The target was a bacterial carboxymuconolactone decarboxylase-like domain-containing protein.

Target sequence: MTIFTVPTRDAVSPANQAIFDQLQKSLTFVPNLFATFALSETALGTYLTLQNAKSSLSGKAREVVNLVVSQVNDCEYCLAAHTMLGKMAGFSDAQILEIRQGRVSFDAKLDALALFVRETALKRGHTDAATTQAFLDAGWSQGNLVDVVMAIGDKTISNYLHAVTQIPVDFPAAPAL

Starting binder: SEALFQRKKARFQSRLDSLLGDVRRGDPGDEGRIGQAFPFFELLFERSVAVARKSDADNDDAADDVLLVL

All structures and outcomes were computed rather than measured, with effects on binding inferred from the predicted complexes.

## Variant 1

The binder replacements p.Leu19Tyr, p.Pro39Asp, p.Leu43His and p.Leu67Asn together ranked worse than the start, which remained the working design. Leu19 and Leu67 had lain against target Met88, and Leu43 against target Leu27 and Thr28. Losing these hydrophobic contacts may have mattered, but the variant could not be placed reliably on the target.

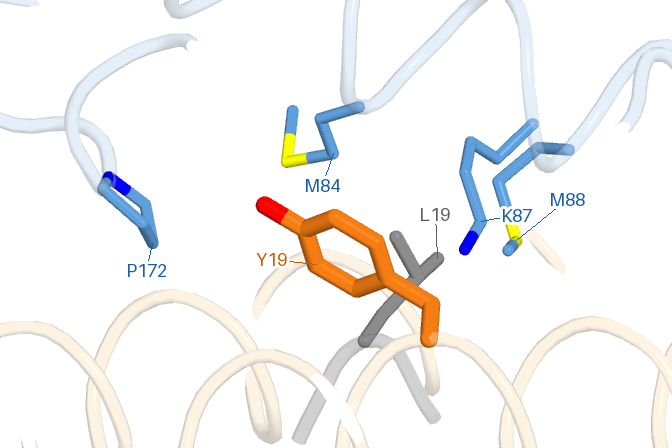
The p.Leu19Tyr site near target Met84, Lys87 and Met88, with the old side chain gray, the new one orange and target residues blue. Throughout, dashed lines are the polar contacts of just the one model drawn; the description keeps to bonds found in a majority of the models.

## Variant 2

With p.Asp27Phe and p.Asp64Val, the binder was predicted to bind far more tightly. Asp27 had lacked a stable partner, whereas Phe27 covered target Asp170, Phe171 and Pro172. Val64 packed against target Gly59 and Ala89, while binder Asp65 took over the hydrogen bond from Asp64 to the Gly59 backbone. Both patches probably suited nonpolar groups better than carboxylates, which are costly to desolvate. This became the working design.

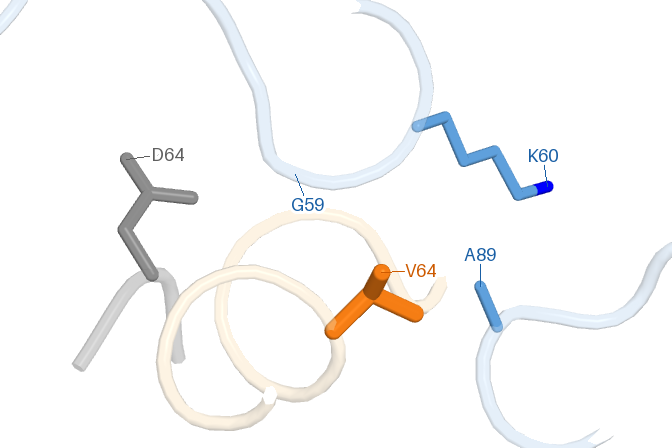
The p.Asp64Val site beside target Gly59, Lys60 and Ala89, with the old binder overlaid on the new pose.

## Variant 3

The predicted effect of p.Ala37Leu with p.Leu68Arg was positive, and both were kept. Leu37 reached target Phe29 and Phe171, where alanine had made no lasting contact. Arg68 retained the leucine's packing against target Arg62 and added hydrogen bonds to the backbone of target Asn52 and Ala53. These gains apparently outweighed having two positive charges close together.

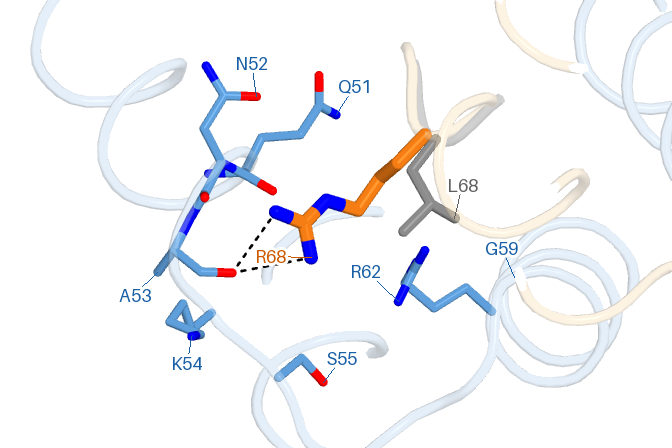
The p.Leu68Arg site among target Asn52, Ala53 and Arg62.

## Variant 4

Pairing p.Asp22Ala with p.Gln36Arg ranked worse than the working design. Ala22 still touched target Met84, and Arg36 target Phe29, but the salt bridge from Asp22 to target Lys87 disappeared, a plausible cause of the decline.

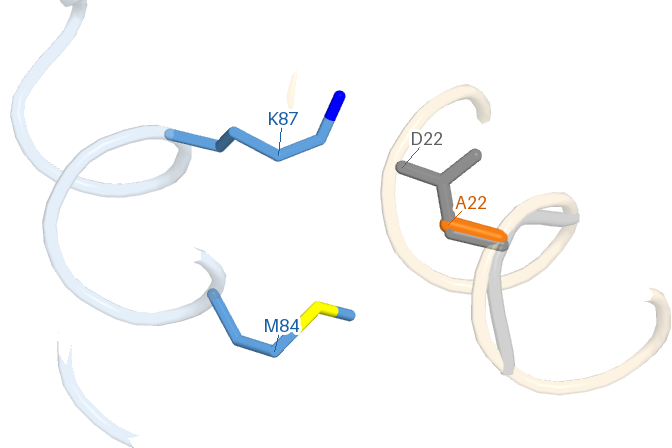
The p.Asp22Ala site with target Met84 and Lys87.

## Variant 5

A variant carrying p.Asp22Gln, p.Arg33His, p.Gln36Trp and p.Leu67Trp was predicted to bind much more weakly. Gln22 reduced the salt bridge with target Lys87 to a hydrogen bond, while positions 33 and 36 kept their partners. Position 67 moved from target Met88 to Pro31, Phe34 and Leu85. Its bulky indole may have crowded the binder's tail, where Val69 and Leu70 both lost contacts.

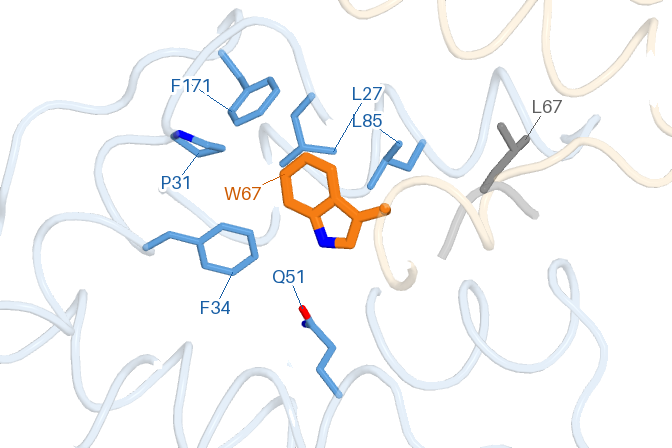
The p.Leu67Trp site near target Pro31, Phe34 and Leu85, with the old binder overlaid on the new pose.

## Variant 6

Together, p.Leu16Met and p.Arg47Tyr had a strongly negative predicted effect. Met16 made fuller contact with target Met88, but Tyr47 offered no substitute for the hydrogen bond from Arg47 to the backbone of target Ser26. Binder Asp65, Leu67 and Val69 also lost contacts, suggesting a wider disturbance.

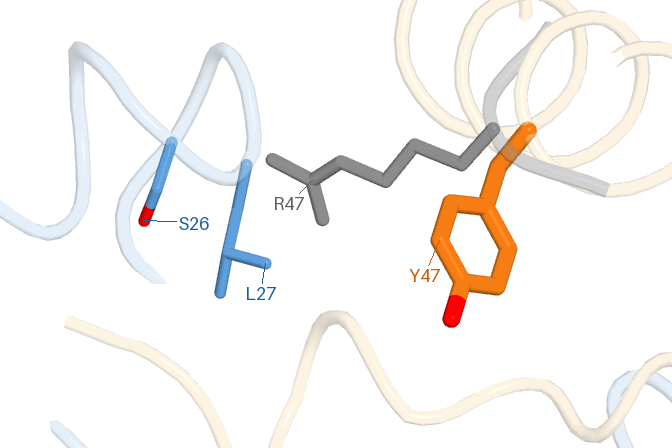
The p.Arg47Tyr site beside target Ser26 and Leu27.

## Variant 7

The combination of p.Arg15Ile, p.Gln36Val, p.Pro39Gln and p.Phe40Thr ranked worse. Ile15 could not reproduce the arginine's hydrogen bond to the backbone of target Met88. Thr40 hydrogen-bonded to target Leu27 and Thr28 but, unlike Phe40, did not reach target Phe171. Positions 36 and 39 kept their partners, making the other replacements likelier causes.

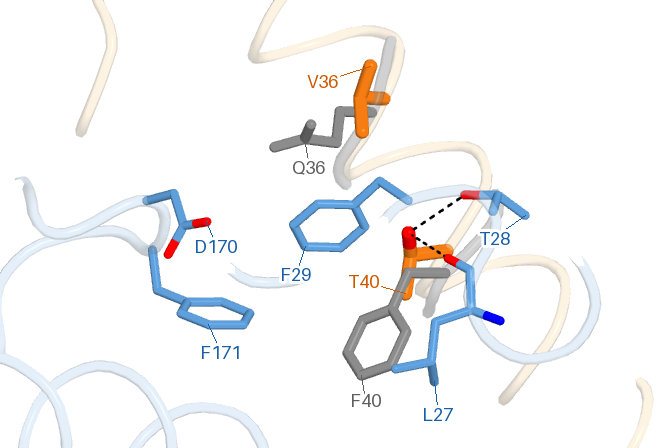
The p.Phe40Thr and p.Gln36Val sites near target Leu27, Thr28, Phe29 and Phe171.

## Variant 8

Much weaker binding was predicted for p.Arg15Leu, p.Leu19Trp, p.Arg47Ser and p.Arg68His. The arginines' hydrogen bonds to the target backbone at Met88, Ser26, Asn52 and Ala53 were lost, as was the salt bridge from Asp22 to target Lys87. New contacts, including a backbone hydrogen bond from His68 to target Gln51, seemingly did not compensate.

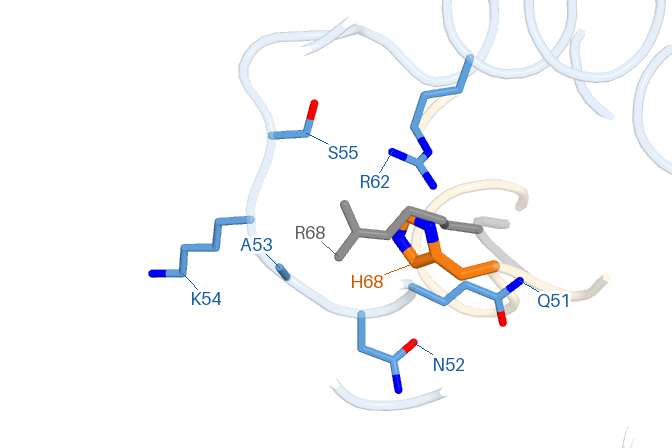
The p.Arg68His site among target Gln51, Asn52, Ala53 and Arg62.

## Variant 9

With p.Phe40Arg and p.Arg68Met, the design ranked far worse. Arg40 stayed against target Leu27 and Phe29, but both it and binder Phe41 lost target Phe171. Met68 only grazed the target, and its side chain could not donate the arginine's hydrogen bonds. Either loss could have contributed.

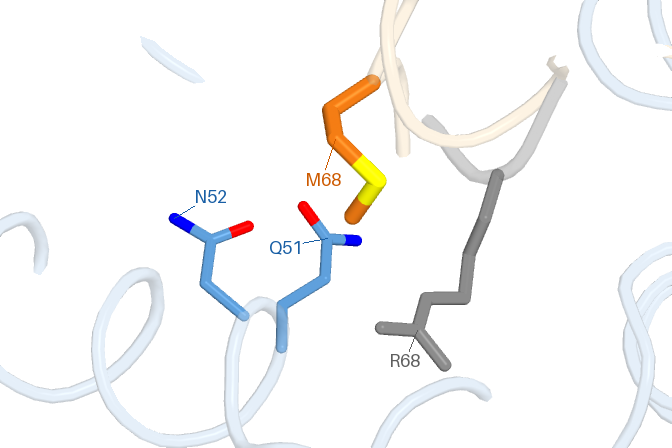
The p.Arg68Met site near target Gln51 and Asn52, with the old binder overlaid on the new pose.

## Variant 10

For p.Phe45Asn with p.Val69Glu, the predicted effect was negative. Position 45 stayed at the fringe of target Met88. Glu69 gave up the valine's contact with target Leu85 and the binder shifted, perhaps because a charge was poorly tolerated on that hydrophobic surface.

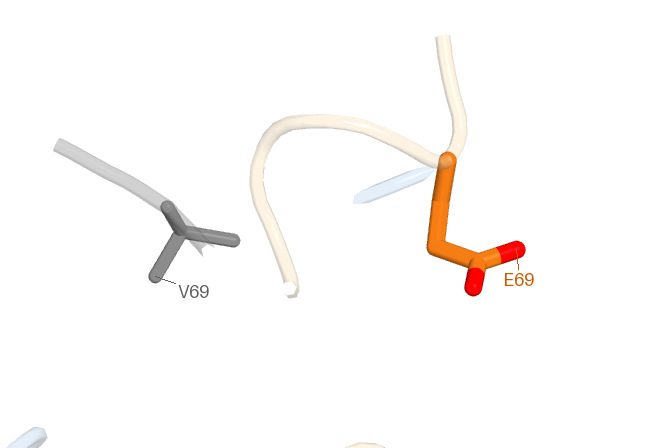
The p.Val69Glu site, with the old binder overlaid on the new pose and no target residue close enough to draw.

## Variant 11

Introducing p.Phe40Leu and p.Leu43Phe weakened predicted binding sharply. Leu40 fell short of target Phe171. Phe43 abandoned the leucine's place on target Leu27 and Thr28, and binder Arg47 lost its bond to target Ser26. Since both replacements were hydrophobic, shape appeared to matter here.

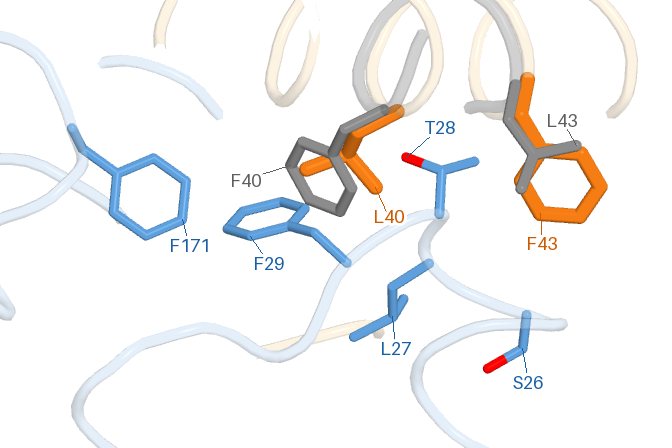
The p.Phe40Leu and p.Leu43Phe sites with target Ser26 through Phe29 and Phe171.

## Variant 12

The pair p.Leu16Tyr and p.Arg68Phe ranked worse. Position 16, already marginal, had no stable partner as tyrosine. Phe68 still lay against target Arg62 and removed the like-charge pairing, but lost the bonds to target Asn52 and Ala53, which were probably worth more.

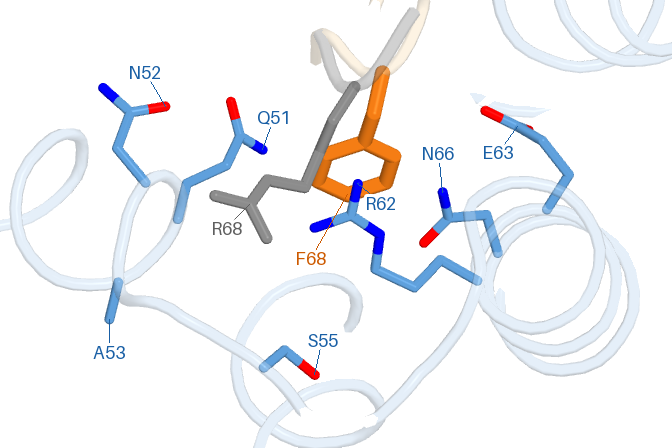
The p.Arg68Phe site among target Asn52, Ala53 and Arg62.

## Variant 13

The set p.Arg25Glu, p.Phe27Leu, p.Ala63Val and p.Val64Ala was predicted to bind more weakly. Positions 25 and 63 remained without stable contacts. Leu27 kept only target Pro172 from the phenylalanine's patch, Ala64 exchanged target Ala89 for Lys60, and binder Arg15 let go of target Met88. The smaller side chains at 27 and 64 presumably covered their sites less well.

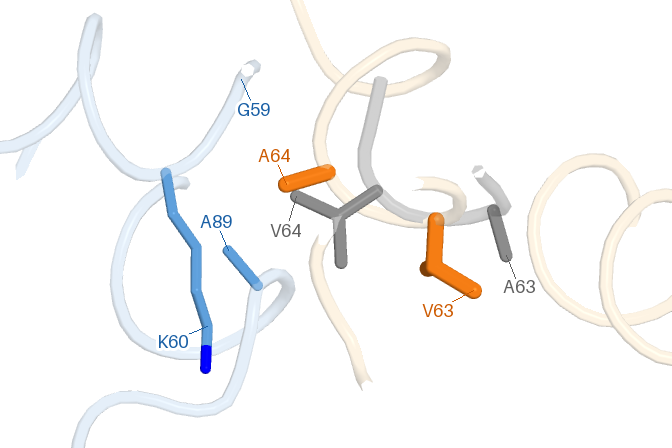
The p.Val64Ala and p.Ala63Val sites near target Gly59, Lys60 and Ala89.

## Variant 14

Combining p.Arg15Lys with p.Val64His had a negative predicted effect. Lys15 preserved the charge but lost the arginine's packing and hydrogen bond at target Met88, suggesting that charge alone was insufficient. His64 retained target Ala89 but lost Gly59.

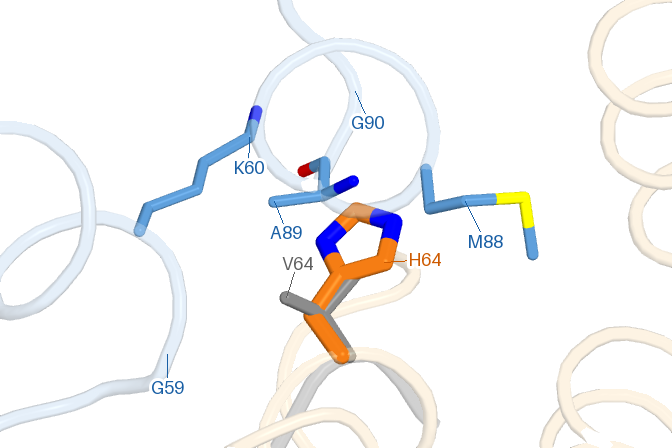
The p.Val64His site beside target Gly59 and Ala89.

## Variant 15

The variant with p.Leu43Phe and p.Leu44Val ranked far worse. Val44 gained packing against target Met88, while position 43 traded target Leu27 for Ser26. As in the earlier Phe43 variant, binder Arg47 lost its hydrogen bond to Ser26, so the ring may have obstructed it.

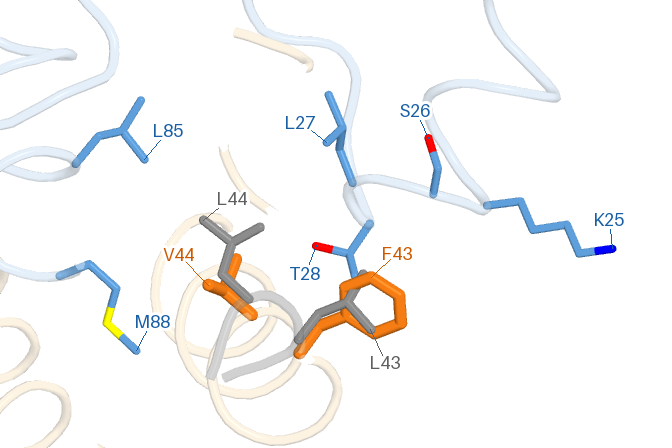
The p.Leu43Phe and p.Leu44Val sites with target Ser26, Leu27, Thr28 and Met88.

## Variant 16

Tighter binding was predicted for p.Phe12Tyr, p.Leu19Val, p.Gly26Ala and p.Ser48Met, and all entered the working design. Met48 reached target Met88, which serine had not, and Ala26 firmed up a glancing contact with target Pro172. Val19 kept the leucine's partners, target Met84 and Met88, while Tyr12 had none. Added nonpolar packing plausibly explained the gain, although binder Leu70 lost hydrogen bonds to target His82 and Lys155.

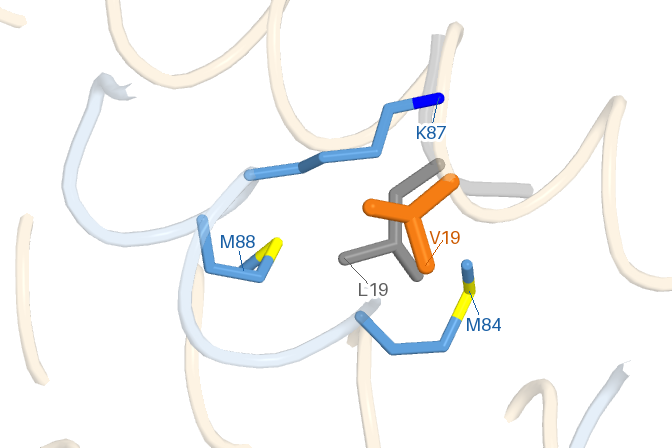
The p.Leu19Val site near target Met84, Lys87 and Met88.

## Variant 17

Against the new working design, p.Leu37Met with p.Leu67Tyr ranked worse. Met37 kept target Phe29 and Phe171. Tyr67 stayed on target Met88 and added hydrogen bonds to the backbone of target Leu85 and Ala89, while binder Leu70 left Leu85 for other partners. The contacts did not clearly explain the result.

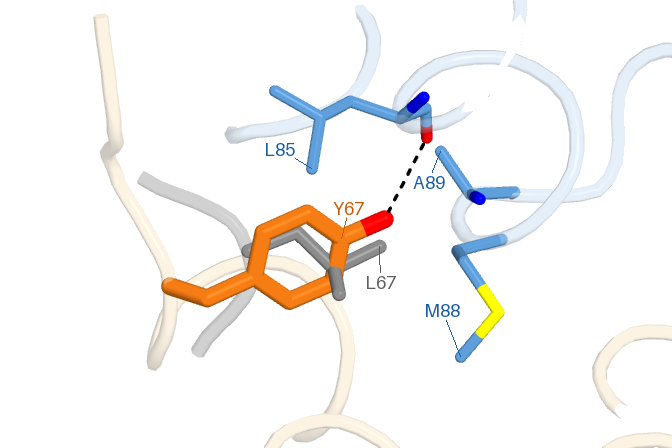
The p.Leu67Tyr site beside target Leu85, Met88 and Ala89.

## Variant 18

The predicted effect of p.Ser18Asp with p.Asp65Glu was neutral, and neither was kept. Asp18 turned a hydrogen bond with target Lys87 into a salt bridge but lay near target Asp93. Glu65 added a salt bridge to target Arg62. Repulsion and desolvation may have offset these attractions.

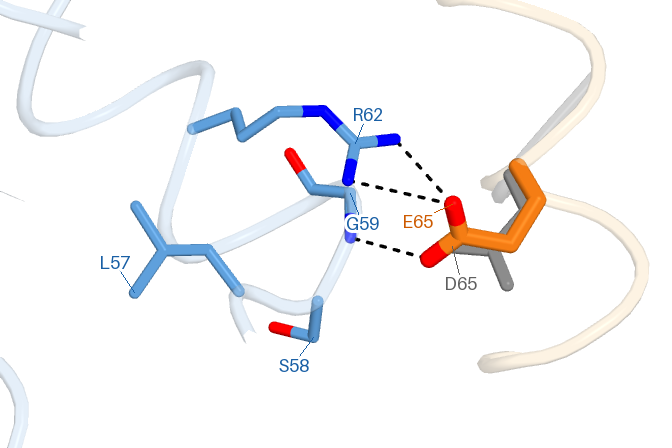
The p.Asp65Glu site near target Gly59 and Arg62.

## What the predictions favored

Variant 16 was the best overall and ranked far better than the start, with a confidently predicted interface. It carried p.Phe12Tyr, p.Leu19Val, p.Gly26Ala, p.Asp27Phe, p.Ala37Leu, p.Ser48Met, p.Asp64Val and p.Leu68Arg.

Final binder: SEALFQRKKARYQSRLDSVLGDVRRAFPGDEGRIGQLFPFFELLFERMVAVARKSDADNDDAAVDVLRVL

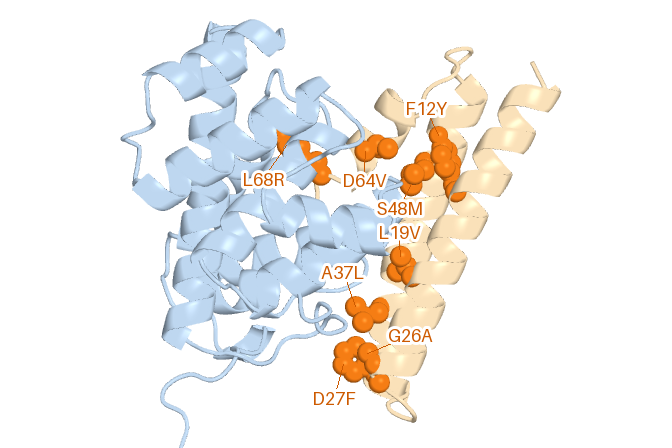
The final complex, with the target pale blue, the binder pale orange and side chains differing from the start as orange spheres.

Replacements always came in groups, so preferences at single positions remained inferences. The predictions favored broad hydrophobic coverage: binder Phe27, Leu37, Phe40 and Phe41 around target Phe171, Ala26 on target Pro172, and Val19, Met48 and Leu67 around target Met88. Aliphatic side chains also suited binder position 43 on target Leu27, position 64 on target Gly59 and Ala89, and position 69 on target Leu85.

Among polar groups, they favored binder arginines at 15, 47 and 68, donating hydrogen bonds to the target backbone, and Asp22 opposite target Lys87. They disfavored variants that removed these groups, gave up the rings at binder positions 27 or 40, placed rings at 43 or 67, or had carboxylates at 27, 64 or 69. Extra salt bridges from positions 18 and 65 brought no predicted benefit.